# A nanobody against a LysR family transcriptional regulator

The surface this nanobody covered on its target, a LysR family transcriptional regulator from Gammaproteobacteria, combined a partly hydrophobic helical face with neighboring strands and loops rich in charged side chains. All structures and effects on binding here were computational predictions, and none was measured.

Target sequence: MDIDALRSFLAFVETGSFTRAAKQINRTQSAFSAQMLKLEDELHVSLFEKEGRNLVLSEAGMSLRAHEEQLVSLHNQAVKQVKLYENKRHLRLGSPEDYND

Starting nanobody: QVQLVESGGGSVQAGGSLRLSCAASGRDFSLYAMAWFRQAPGKERENVAVIYRSGRSTYYAESVKGRFTISRDNAKNTVYLQMNSLKPEDTAVYYCAATRRLTDDYVYESTYDYWGQGTQVTVSS

The two are predicted to dock like this:
């Protein structure tokens, strides 16, 4: 499951439109559609449905949204934590208490 | 690959009814949006109705709204067009079309990748 496809999926969640989602991530509507079709093929489920004039998420799409939001949050937290180890290492090496004995 | 075969066309007097069927072959029929288009002599082909993947959402051209009903049976890989209160201006070749494309609008011919051969509907006065 391609991370770029998941990011494109979230762009649809934010905008409610394939046209606007594609514009938001600087892709043609055709390229955006192809990414979403590939994602549906990999998962073997429909992620999108029409409700009257509106494009909406299917039940599977809503489940993907919920899990993907958690993945993005965990990713951001992991990056933040890794950067703290770099800072902590530099601070530890420069601590006067580590050298006073 | 999807192959589409229409049936149910024919001749009927004004005020009558016809039911068109479109049998689809291929995998994942439930992932396809389906549509009926028609082409009258000397006119461009136009969208008549669209039914989205699950069958819960439909669209109708204004000229047929309230008279035509599109439906689908995903277990049988079939889409239907029930045509009631037929008028002479409904005379046309009717085409079944299918697409997996994800787009904001399903009324354009260019959206659809797979087409049937068409079935003639003739409505006489």

Numbering runs sequentially along each chain, without an antibody scheme. Swaps are always in the binder, and each variant was compared with the working design, meaning the best one up to that point.

## The CDR1 and CDR2 side of the interface

R53->W + S57->D was predicted to bind worse than the starting design. Binder R53 had formed a salt bridge with target E40 and a hydrogen bond to target S46, while binder S57 hydrogen-bonded to the backbone of target K50. The variant had no reliable placement. Tryptophan cannot replace the charge pairing, and aspartate may have been unwelcome near target E49, so either swap could have been responsible.

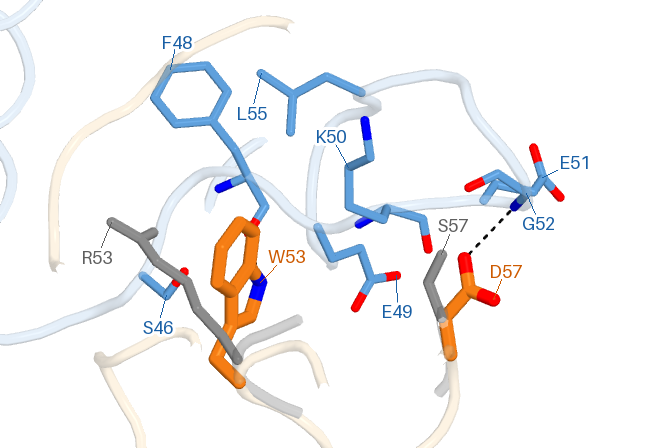
R53->W + S57->D near target S46, E49 and K50, with old side chains in gray, new ones in orange and target residues in blue. These views use one predicted model apiece and draw its polar contacts as dashes; the text counts only contacts that most of the models share.

L31->F + Y52->S also came out behind in the prediction. Binder L31 had rested against target S46, and binder Y52 against target E49 and K50. With the complex now uncertain, I can only infer that serine left too little surface against the strand, or that phenylalanine crowded CDR1.

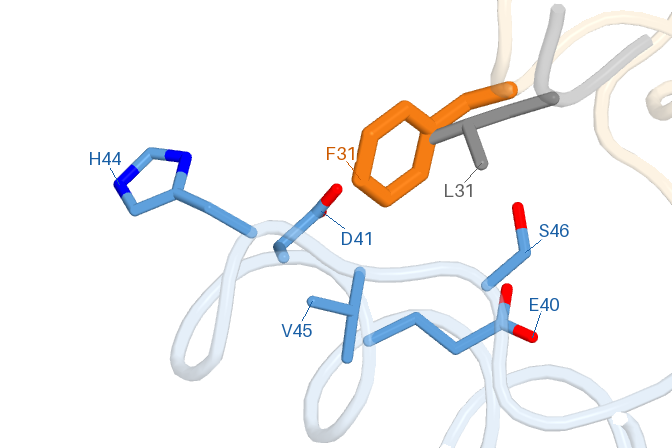
L31->F beside target E40, D41 and S46.

S57->N + Y106->A was predicted to be deleterious and gave no dependable binding mode. Both original residues had leaned on target K50. Alanine removed a ring that could support the lysine's long hydrocarbon stem, while asparagine added bulk close to the target backbone.

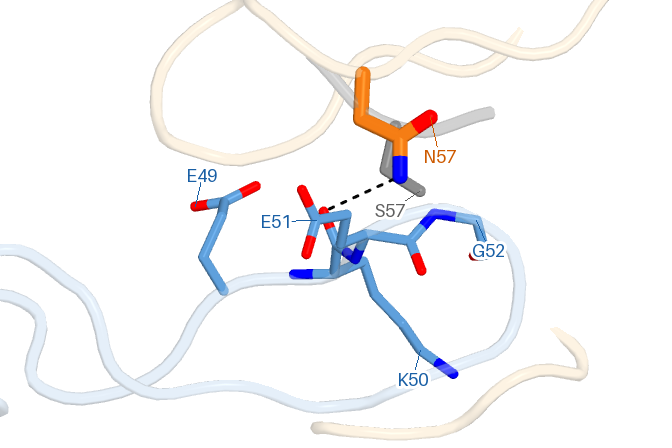
S57->N next to target E49, K50 and G52.

## CDR3 on the helical face

L102->I was predicted to be neutral, so the starting design stayed. Binder L102 had nestled among target F18, M36, L37 and F48, with a backbone hydrogen bond to target S33. Isoleucine kept all of this except F48. Elsewhere, binder Y59 picked up target G52, and binder R100 lost its salt bridge to target D41. The patch apparently tolerated a differently branched side chain of the same size.

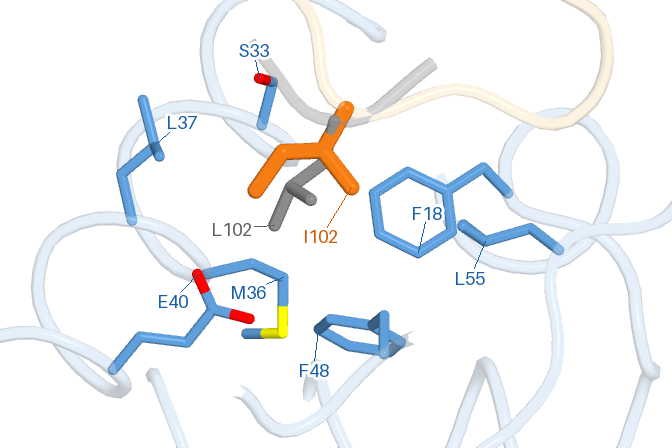
L102->I among target F18, M36, L37 and F48.

R101->I + L102->F was predicted to bind better and became the working design. Binder R101 had only grazed target S33 and L37, whereas isoleucine packed against target Q29 and S30. Phenylalanine kept the leucine's contacts, added packing on target S33 and L55, and gained a backbone hydrogen bond to target Q29.

Fuller coverage of the helical face probably explained the gain, though the credit could not be divided between the swaps. It came despite the loss of the salt bridge from binder R100 to target D41.

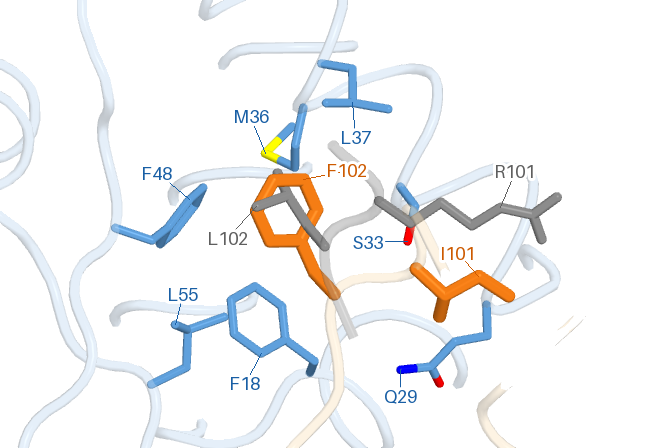
R101->I + L102->F against target F18, Q29, S33, M36 and L37.

## Around target K50, R53 and Q29

Y59->Q came out ahead in the prediction and was carried forward. The tyrosine had packed on target R53. Glutamine kept that contact, and also packed on and hydrogen-bonded to target K50, while binder Y106 gained contact with target L55. A flexible amide is a natural partner for a lysine's amino group, which plausibly explained the benefit of this lone swap.

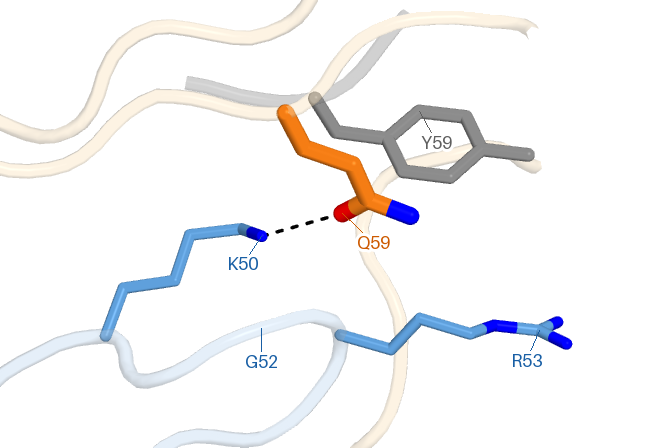
Y59->Q near target K50, G52 and R53.

Y52->M + T103->F was predicted to bind much worse, and its position on the target was unresolved. Binder Y52 had lain across target E49, K50 and L55, and binder T103 had hydrogen-bonded to target Q29. Methionine lacks the ring's flat face and phenylalanine lacks threonine's hydroxyl, so both sites may have suffered.

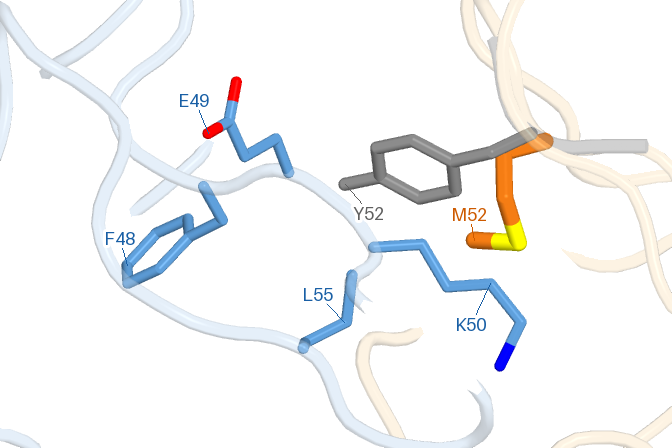
Y52->M beside target F48, E49, K50 and L55.

For R56->L + D105->L, the prediction was strongly deleterious, again without a trustworthy complex. Binder R56 had made no consistent target contact, but binder D105 had packed on target R53 and formed a salt bridge with it. Losing that charge pair was the likelier cause, although an indirect effect on CDR2 remained possible.

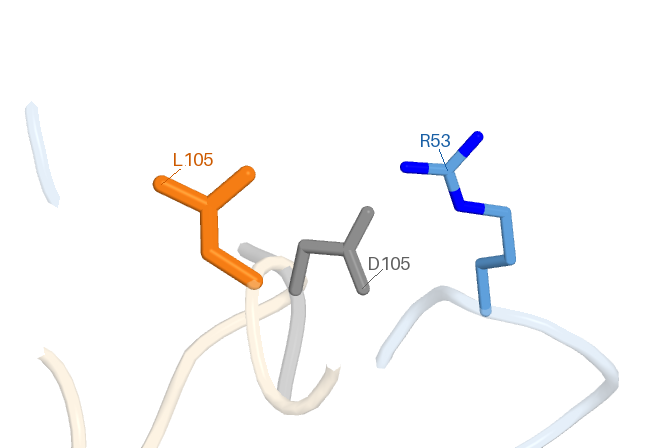
D105->L near target R53, with the variant overlaid on the earlier design's pose.

S57->Q + Y106->V fell far behind in the prediction and found no convincing orientation. Binder S57 had been bonded to the backbone of target K50, and binder Y106 had covered target K50 and L55. Glutamine may have been too long for that spot, or valine too short to stand in for the ring.

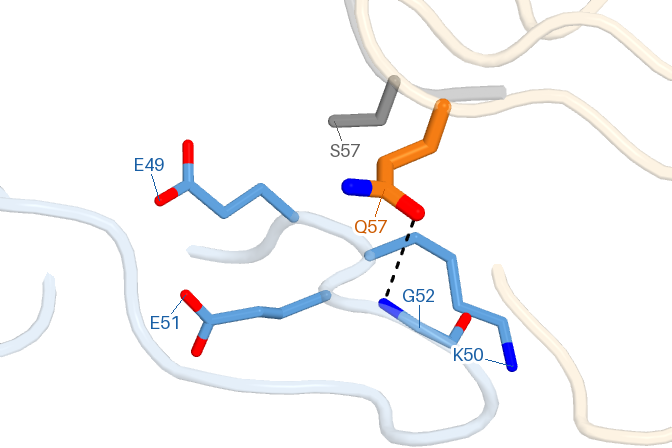
S57->Q alongside target E49, K50 and G52.

T103->M + Y106->I was likewise predicted to bind far worse, with no credible fit. Methionine gave up the hydroxyl of binder T103, the partner of target Q29, and isoleucine replaced the ring lying on target K50 and L55. Alanine, valine and isoleucine at 106 had all appeared in poorer variants. That suggested the tyrosine mattered, but each had come with another swap.

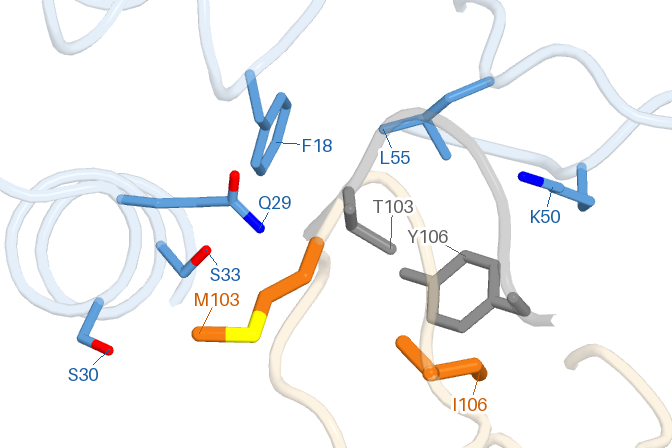
T103->M + Y106->I with target Q29, S33, K50 and L55.

Y52->W + S57->G was predicted to bind much better and became the working design. Tryptophan kept the packing on target E49, K50 and L55 and added a hydrogen bond to the backbone of target F48. Glycine gave up serine's hydrogen bond and only brushed target K50. Binder S54 gained a hydrogen bond to target E49, while binder F102 lost contact with target L55 and binder T103 lost its bond to target Q29.

Tryptophan offers both a broad face and a hydrogen-bond donor, and glycine may have made room for CDR2 to settle against the strand. That reading fit the poorer variants with nonaromatic residues at 52 or larger ones at 57, though neither swap was tested alone. The hydrogen bonds of binder S57 and T103 appeared dispensable in this setting.

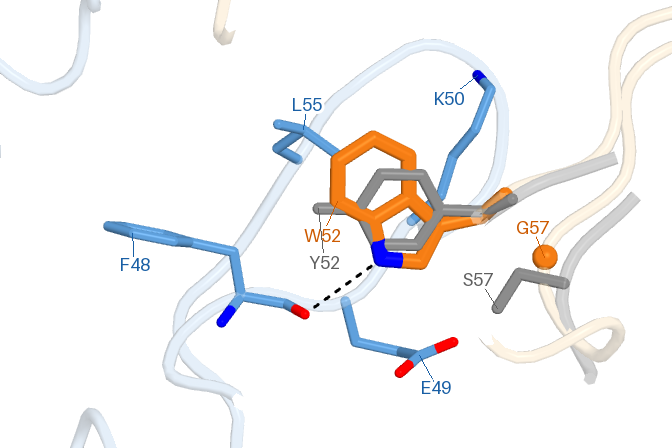
Y52->W + S57->G against target F48, E49, K50 and L55.

## Around target F18 and the flanking contacts

Q59->D + F102->N was predicted to be highly deleterious and left the binding mode uncertain. Binder Q59 had hydrogen-bonded to target K50, and binder F102 had filled the patch around target F18, M36, L37 and F48. Small, polar asparagine was presumably a poor match for that greasy surface. Aspartate, despite its complementary charge, may have been too short to reach the lysine.

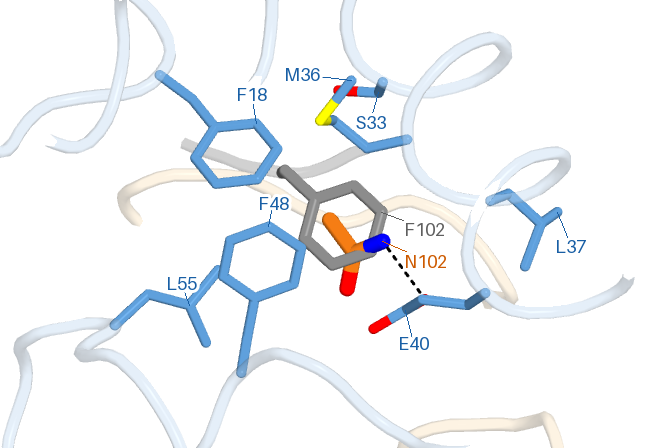
F102->N among target F18, M36, L37 and F48.

D104->F on its own came out far behind in the prediction, and the nanobody could no longer be placed reliably. Binder D104 had packed on target S17 and F18 and hydrogen-bonded to the side chains of target S17 and T19 and the backbone of F18 and T19. A carboxylate suits the hydroxyls and exposed backbone NH groups near the start of a helix. Phenylalanine can accept none of those bonds, so this aspartate looked like an anchor.

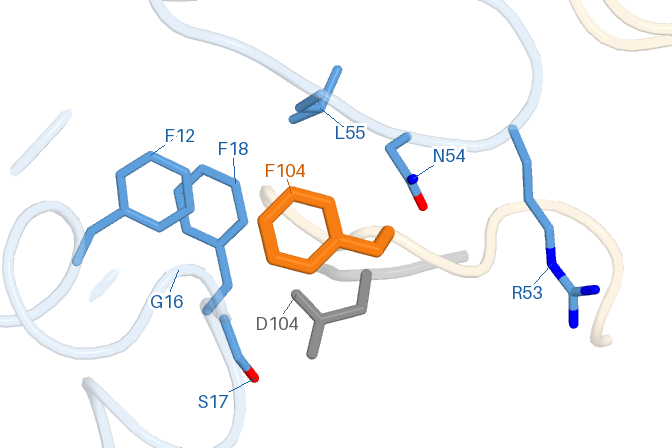
D104->F near target S17 and F18, with the variant overlaid on the earlier design's pose.

With L31->I + S54->N, predicted binding was about the same, and the swaps were not kept. Isoleucine packed on target L37 just as leucine had. Asparagine lost the serine's hydrogen bond to target E49 and made only glancing contact, suggesting that this bond contributed little.

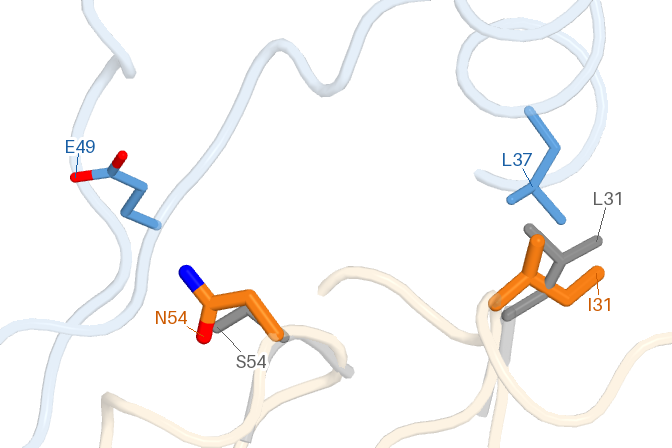
L31->I + S54->N beside target L37 and E49.

F102->L + D105->Y was predicted to bind far worse. Leucine still packed on target F18, S33, M36 and F48, but lost target L37 and the backbone hydrogen bond to target Q29. Tyrosine lay against target T19, abandoning the salt bridge with target R53. Binder W52 gained packing on target F48, which apparently did not make up for a less filled patch and a missing charge pair.

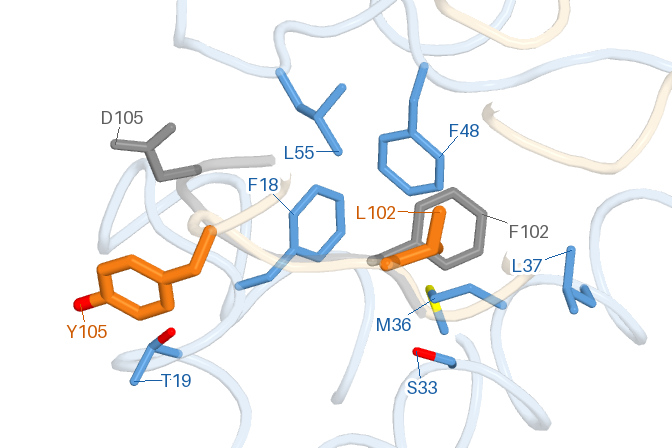
F102->L + D105->Y with target F18, T19, M36, L37 and F48.

The prediction also put S54->H + I101->Y well behind. Histidine hydrogen-bonded to target S46 instead of E49, and tyrosine kept target S30 but lost Q29. Binder R56 gained a backbone-to-backbone hydrogen bond with target K50, and binder Q59 packed on that lysine while binder V50 lost touch with it. The bulkier residues may have shifted the loops, but these modest changes did not explain so large a drop.

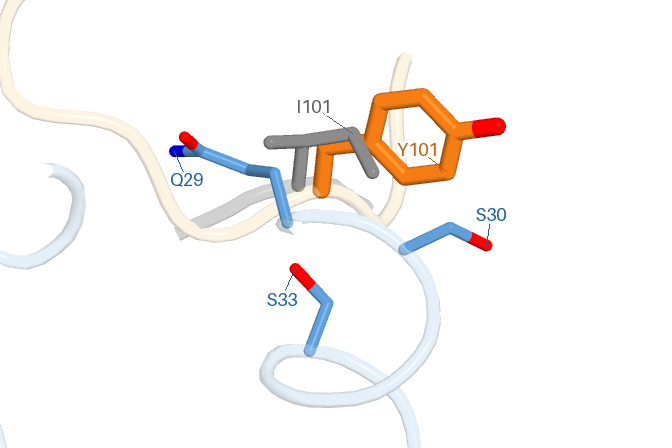
I101->Y near target Q29, S30 and S33.

R100->N + D105->Y was predicted to be strongly deleterious and produced no well-defined complex. Binder R100 had packed on target L37, which the shorter asparagine might not reach. Tyrosine again removed the charge that paired with target R53. Every variant lacking D105 had fared badly, which pointed to that salt bridge without isolating it.

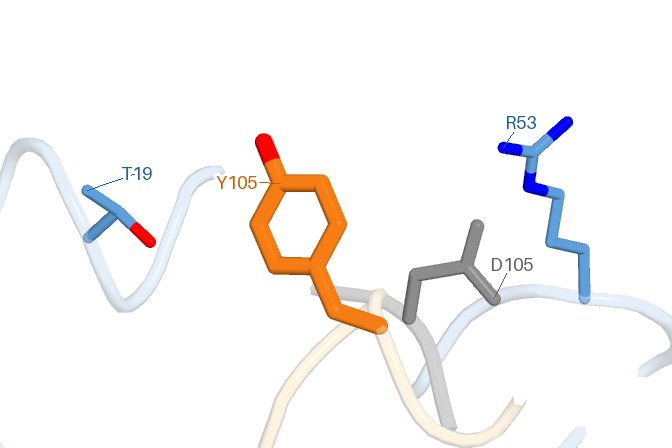
D105->Y near target T19 and R53, with the variant overlaid on the earlier design's pose.

## What this surface asks of a binder

The best design overall carried Y52->W + S57->G + Y59->Q + R101->I + L102->F. It was predicted to bind far better than the start, with a confidently modelled interface.

Final nanobody: QVQLVESGGGSVQAGGSLRLSCAASGRDFSLYAMAWFRQAPGKERENVAVIWRSGRGTQYAESVKGRFTISRDNAKNTVYLQMNSLKPEDTAVYYCAATRIFTDDYVYESTYDYWGQGTQVTVSS

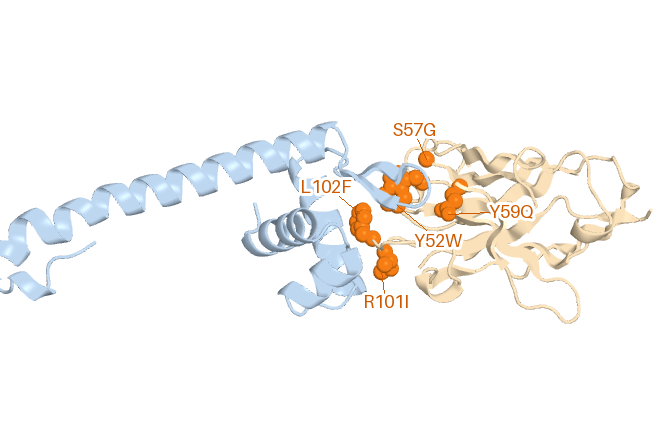
The whole final complex, with the target in pale blue, the binder in pale orange and side chains that differ from the start as orange spheres.

On the helical face, the predictions favored a large hydrophobic residue at binder 102, with phenylalanine covering target F18, M36, L37 and F48 and isoleucine beside it at 101. They favored aspartate at 104 for the target's S17 to T19 segment and, less certainly, at 105 for target R53.

Along the strand, they favored tryptophan at binder 52 together with glycine at 57, and glutamine at 59 for target K50. Binder Y106 on target L55 and binder R53 opposite target E40 seemed worth keeping, while positions 31 and 54 tolerated conservative swaps.

The changes to avoid, by these predictions, were hydrophobic replacements for either aspartate, a polar residue at 102, loss of the ring at 52 or 106, and extra bulk at 57 or 103. Only the warning about D104 rested on a single swap, and the others were inferred from pairs.